User: A leucine on a strand of the probable GTP-binding protein EngB from Thioalkalivibrio offers its backbone to a nanobody. How do the two meet?

Target: MRNPFREAEFVLGAGQLDQLPEDTGAEIAFAGRSNAGKSSALNALCERRALARVGRTPGRTQEINVFRLPPTGRRRLVDLPGYGYAKVSARQRAHWDRLIGDYLRERRSLAGLVLIMDIRHPLTPLDETLLHWLAGQPRTLHVVLTKADKVSRSEADRQLQATRRGLEARGLEATLQTFSALKRKGVDDLRGLLLDWLDAADPEGQTTGAHRAPD

Starting nanobody: QVQLQESGGGLVQPGGSLRLSCAASGFTVSRYPMGWFRQAPGKEREFVAASYGGYGNTNYADSVKGRFTISTDNAKNTVYLQMNSLNSGDTAVYYCAATPFFGLDLSDPENYVYWGQGTQVTVSS

In silico complex, binder last:
Amino acid sequence: MRNPFREAEFVLGAGQLDQLPEDTGAEIAFAGRSNAGKSSALNALCERRALARVGRTPGRTQEINVFRLPPTGRRRLVDLPGYGYAKVSARQRAHWDRLIGDYLRERRSLAGLVLIMDIRHPLTPLDETLLHWLAGQPRTLHVVLTKADKVSRSEADRQLQATRRGLEARGLEATLQTFSALKRKGVDDLRGLLLDWLDAADPEGQTTGAHRAPD
Amino acid sequence: QVQLQESGGGLVQPGGSLRLSCAASGFTVSRYPMGWFRQAPGKEREFVAASYGGYGNTNYADSVKGRFTISTDNAKNTVYLQMNSLNSGDTAVYYCAATPFFGLDLSDPENYVYWGQGTQVTVSS
């Protein structure tokens, strides 16, 4: 199988940390402000039209959605609830902040975090709670600036540099890329990086000889 | 703060070999695209090789393919350039570079953010 993300299978939605699958193997979490393009990026990565929607129960937008990857199921994709919804109560927001913070602090199988930002508005104030947690609990971080088709090449380069500088000013080590689900640009780069993360964190979970030699 | 320090340069006879090292601090080499460039006196800086931390995604300038190999040692947080079958055209200052950006043309030096100070390689005639 050349793209193991293509066969991602929904496992559960967790509203509490103790509802997550056993903390073994390796997983990659996806985070981002609501409407930043996280669902589109997940769908593009998995070559699916509605993976993120299939994994959600109506009315449960505030859950951690877990997808397992074949063949062993020891590898997972984790869709964290989007933040910044205007229509959530302060109590629900405080719950999300605790859930995400606890997840980042406690989840041992978390190999890395993909943080989704709209390239036109990276590093918004809505991202600050998550960035604060990341600065206090370092994790492997990759930032995906989505909707790159909406800006010029020179503007995309400026936003990459500005976002890098902003993360460094907050004490965060991160890699970054631009991404366009519409143009299908950056998908292969993301897939390769995430496979590298999973292989490093769970070397026994990959089938022997499954990776093709680079050209 | 991110720093790159090259070492391993020197004098070598034609047909000889050298291994350049690039020790990194302030970031993890296995997570970042890394590149080697070189610059001979009076010439523009030239792409040599690039990798994503030692995985099979590597790229080489045509002039060094089959002779040079880029690799990493994650335990030492170090990137190497193994240079074999050296000739006079390989005489240059060699620079290690890193970028946090994925999906950019790694042969373009403008896409790299962090640079070492360089190490001299001289292939004597």

Expert: All structures and outcomes here come from computation, not experiment. Numbering runs sequentially along each chain, without an antibody scheme.

That leucine is the target's L176, which forms backbone hydrogen bonds with P100 and F102 in the binder's CDR3. Between them, F101 leans against a target helix. CDR1 lies along the target's loop residues T140, E173 and A174, while CDR2 reaches its D196.

User: Suppose the binder gets F101V+F102W. Is that an upgrade?

Expert: No, a large predicted downgrade. Originally, F101 rests against the target's L160, Q161, R164 and L176, and F102 against its H142, T175 and L193. Shrinking one while enlarging the other may spoil the fit, but no reliable binding mode emerges to show how.

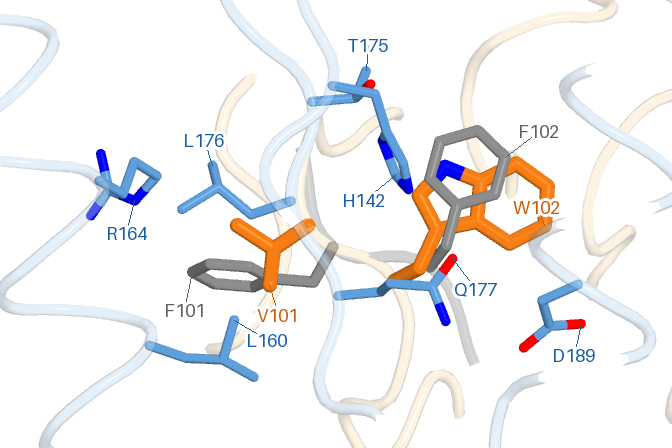
F101V+F102W near the target's H142, L160, R164 and L176, with old side chains gray, new ones orange and target residues blue. These views use one predicted model apiece and draw its polar contacts as dashes; only those that persist from model to model count as bonds in the text.

User: What happens to binding with Y32F+G56D?

Expert: It is predicted to stay level, so the starting design remains the template. In CDR1, F32 loses tyrosine's hydrogen bond to the target's A174 backbone but still lies against E173, A174 and T175, suggesting the hydroxyl is dispensable. CDR2 position 56 makes no steady contact either way.

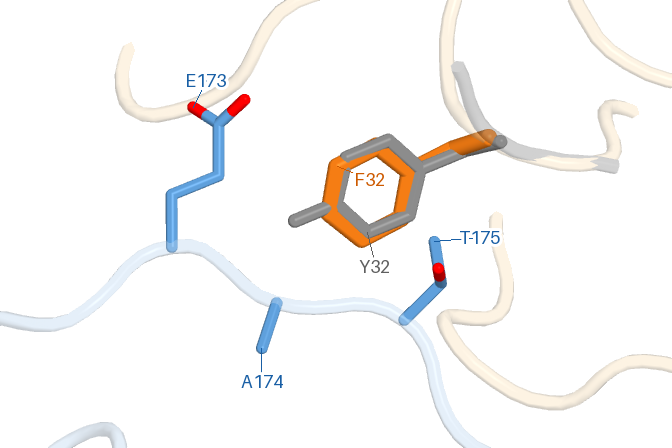
Y32F beside the target's E173, A174 and T175.

User: Would you keep Y55L+F102Y or drop it?

Expert: Keep it; predicted binding improves, and it becomes the template. CDR2 position 55 moves from the target's D196 to D189 and G192, where leucine may sit more snugly against the helix. Y102 retains the target's T175, L193 and the L176 backbone bond, but leaves H142. Either mutation could account for the gain.

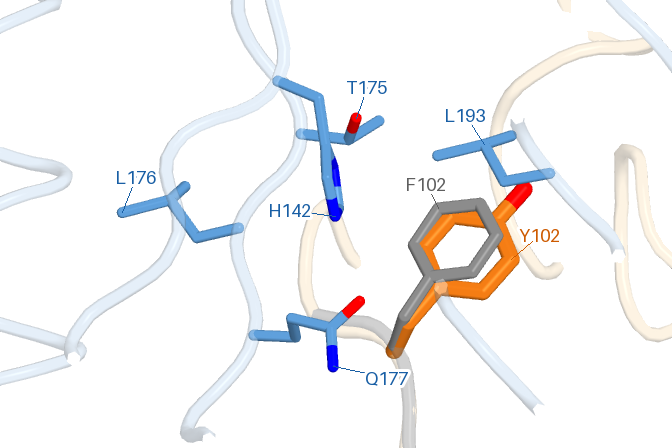
F102Y among the target's H142, T175, L176 and L193.

User: Assess whether F101N damages binding.

Expert: It does; modelled binding suffers badly, and the binder has no dependable placement. Small, polar asparagine probably cannot replace the ring's cover over the target's L160 and L176.

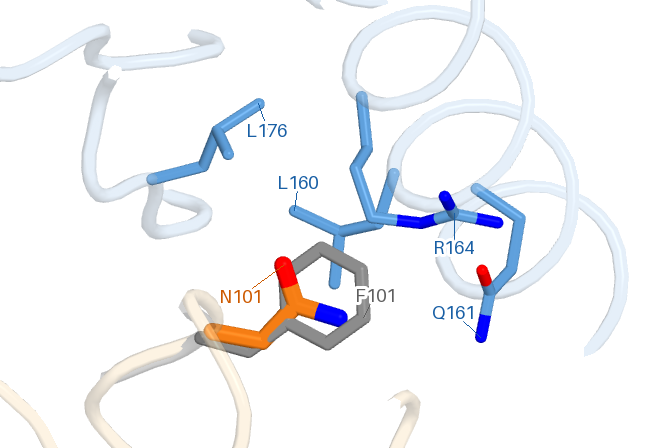
F101N laid onto the template's pose, with the target's L160, Q161, R164 and L176.

User: Would swapping in G26H+L104V be an upgrade?

Expert: No, a predicted downgrade. G26 in CDR1 grazes the target's E173, and L104 in CDR3 grazes its L160; neither replacement holds a contact. The binder's R31 gains a salt bridge to the target's E173, so the contacts don't readily explain the decline.

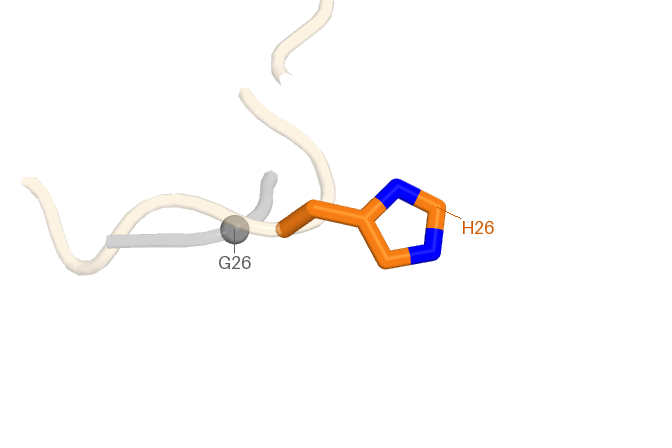
G26H, with no target residue near enough to draw.

User: What happens when the binder carries P100V+F101L?

Expert: Binding is expected to deteriorate sharply, with no convincing complex. In the template, P100 touches the target's R164 and bonds to its L176 backbone. Losing proline's rigidity along with the neighboring aromatic ring may unsettle this stretch of CDR3.

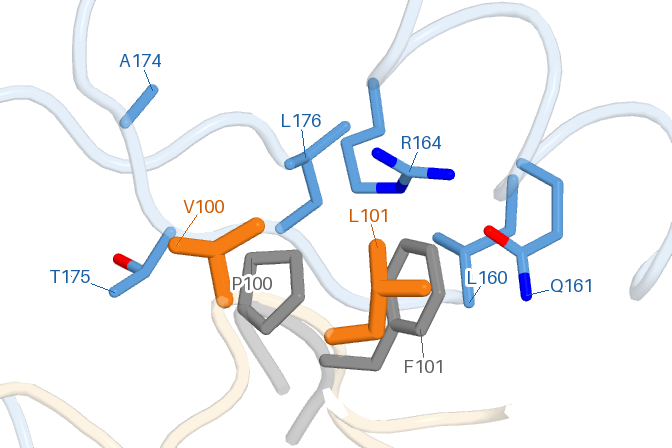
P100V+F101L near the target's L160, R164, T175 and L176.

User: Keep or drop F101Y+Y102R?

Expert: Drop it; computed binding suffers greatly, and the docking becomes uncertain. The added hydroxyl may be unwelcome near the target's L160, while flexible, charged arginine may poorly replace a ring against its T175 and L193.

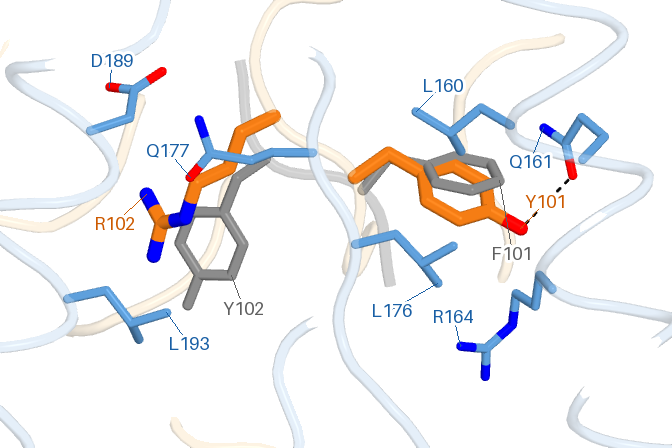
F101Y+Y102R with the target's L160, L176, D189 and L193.

User: Does F27Y+L55I damage binding?

Expert: It does, severely, in the prediction. CDR1 position 27 loses its faint touch on the target's E173, and the binder's T28 loses its backbone hydrogen bond to that glutamate. I55 keeps the target's G192, leaves D189 and gains a backbone hydrogen bond to D196. The binder's Y32 adds contacts with the target's E173 and A174, apparently too little to compensate.

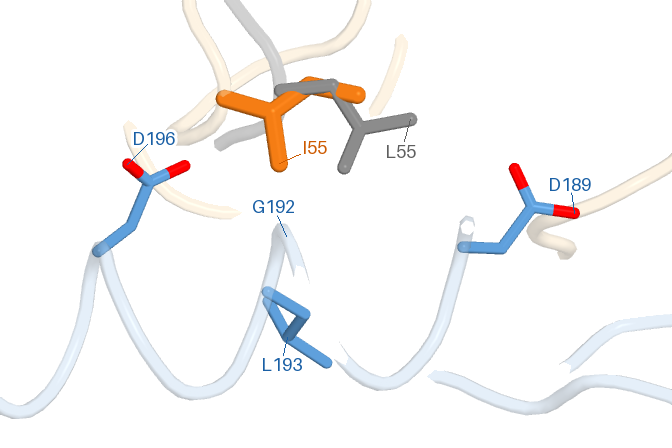
L55I beside the target's D189, G192, L193 and D196.

User: Suppose someone swaps in R31S+V113D. An upgrade?

Expert: No, a steep predicted downgrade, without a trustworthy pose. R31 in CDR1 hydrogen-bonds to the target's T140, which serine may be too short to reach. V113 in CDR3 rests on the target's R164; aspartate offers an opposite charge but gives up that nonpolar surface.

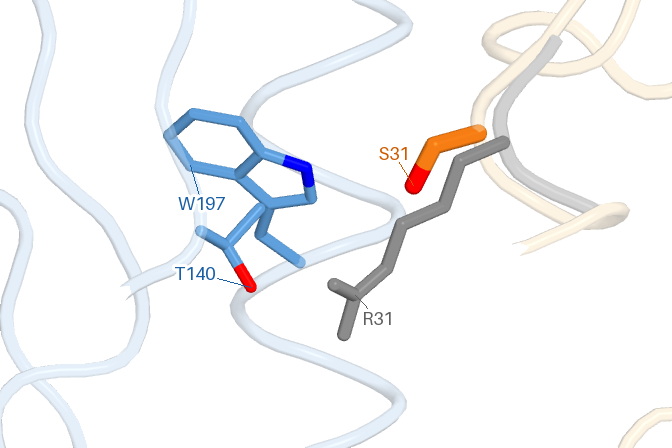
R31S near the target's T140 and W197.

User: How does binding respond to L55I+P100W?

Expert: Predicted binding deteriorates greatly, and no clear arrangement emerges. Tryptophan may crowd proline's place by the target's R164 and L176, while isoleucine's earlier branching may fit less well against its D189 and G192. Their effects can't be separated.

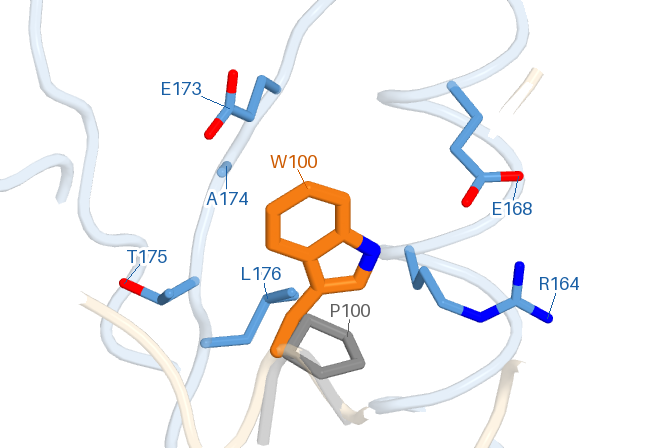
P100W laid onto the template's pose, with the target's R164, E168, T175 and L176.

User: Would you keep G54D?

Expert: Drop it; expected binding suffers heavily, and the binder finds no settled position. G54 in CDR2 skims the target's G192, L193 and D196. Aspartate probably adds bulk where there is little room, and negative charge beside an acid.

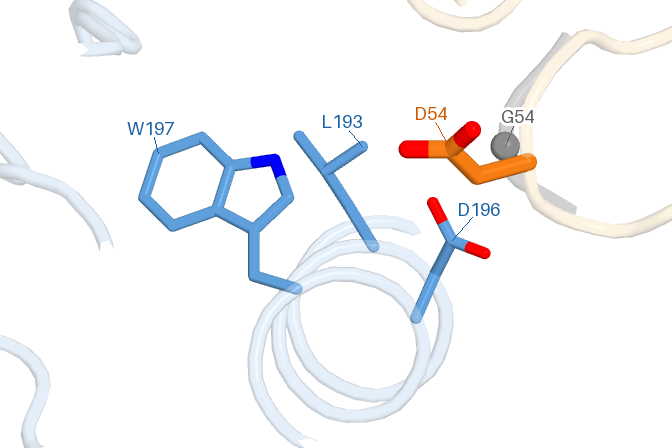
G54D laid onto the template's pose, with the target's L193, D196 and W197.

User: Assess whether N57R harms binding.

Expert: It doesn't; predicted binding improves, and N57R joins Y55L+F102Y in the template. Asparagine at this CDR2 position has no steady partner, whereas arginine just reaches the target's D189 and D215. The contact is light, so charge attraction is a plausible explanation.

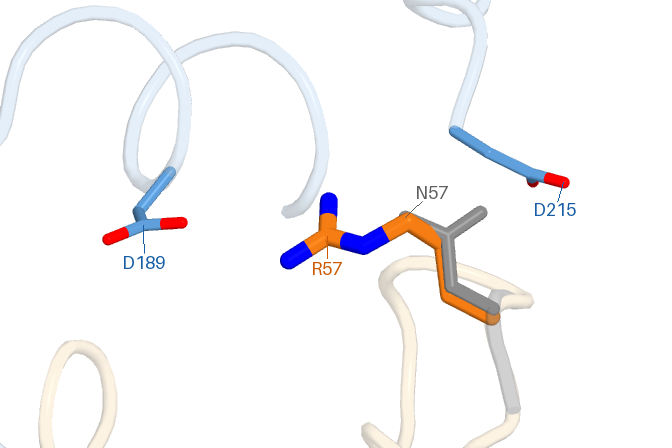
N57R with the target's D189 and D215.

User: Would F101L+Y102F+Y114K be an upgrade?

Expert: No, a major computed downgrade. L101 keeps phenylalanine's partners, and F102 keeps the backbone bond while shifting from the target's L193 toward H142, Q177 and D189. That aspartate gains a salt bridge with the binder's R57 and loses touch with the binder's L55. In CDR3, K114 forfeits tyrosine's hydrogen bond and packing with the target's E168, a plausible cause, though not isolated.

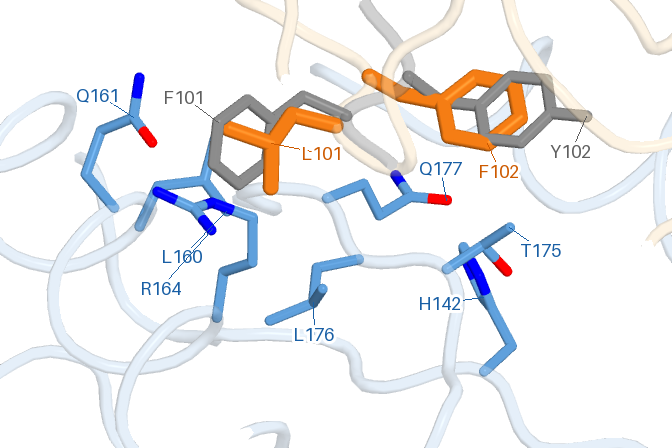
F101L+Y102F among the target's H142, L160, R164 and L176.

User: What happens with Y32W+P100Q+F101I?

Expert: Binding is predicted to improve, making this the template. Q100 preserves proline's contacts, including the backbone bond, and adds packing on the target's T175 and a hydrogen bond to its E168. W32 now touches only the target's T175, and I101 only its L160, which the binder's L104 leaves. The binder's T28 gains a hydrogen bond to the target's E173. The new polar bonds may outweigh the lost packing, though no mutation earns credit alone.

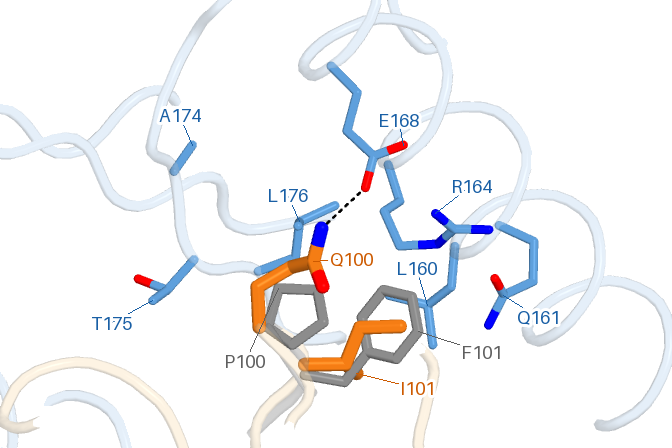
P100Q+F101I with the target's L160, R164, E168, T175 and L176.

User: Keep or drop Y52I+G56R+S107T?

Expert: Either way; modelled binding hardly shifts, so the template stands. Binder positions 52 and 107 make no steady contact before or after, while R56 approaches the target's like-charged R212. Elsewhere, the binder's R31 trades packing on the target's T140 for W197. The target's D189 gains the binder's R57 and Y102, while L55 leaves the target's D189 and L193. These changes may cancel.

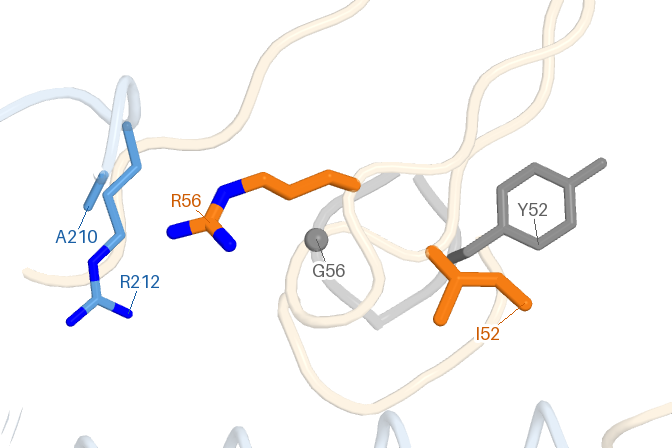
Y52I+G56R with the target's A210 and R212.

User: Which design is best overall, and what does this target want?

Expert: The best carries Y32W+Y55L+N57R+P100Q+F101I+F102Y and is predicted to bind far better than the start, with a confidently modelled interface.

Final nanobody: QVQLQESGGGLVQPGGSLRLSCAASGFTVSRWPMGWFRQAPGKEREFVAASYGGLGRTNYADSVKGRFTISTDNAKNTVYLQMNSLNSGDTAVYYCAATQIYGLDLSDPENYVYWGQGTQVTVSS

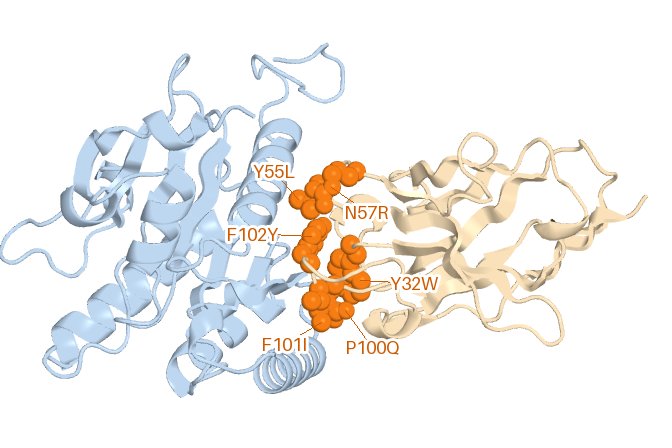
The final complex, with the target pale blue, the binder pale orange and side chains that differ from the start as orange spheres.

The predictions favor a CDR3 whose positions 100 and 102 bond to the target's L176 backbone. Glutamine at 100 also reaches the target's E168, alongside a hydrophobic residue at 101 against L160 and tyrosine at 102 against T175 and L193. Position 101 need not be aromatic, at least with the binder's Q100 and W32. The binder's V113 and Y114 hold the target's R164 and E168.

On the flanks, they favor CDR1 hydrogen bonds from T28 and R31 to the target's E173 and T140, plus an aromatic ring at 32. In CDR2 they favor glycine at 54, leucine at 55 and arginine at 57, near the target's acids.

They disfavor asparagine at binder position 101 and aspartate at 54. Combined mutations also suggest avoiding valine or tryptophan at 100, tryptophan or arginine at 102, isoleucine at 55 and lysine at 114, although none of those is tested alone.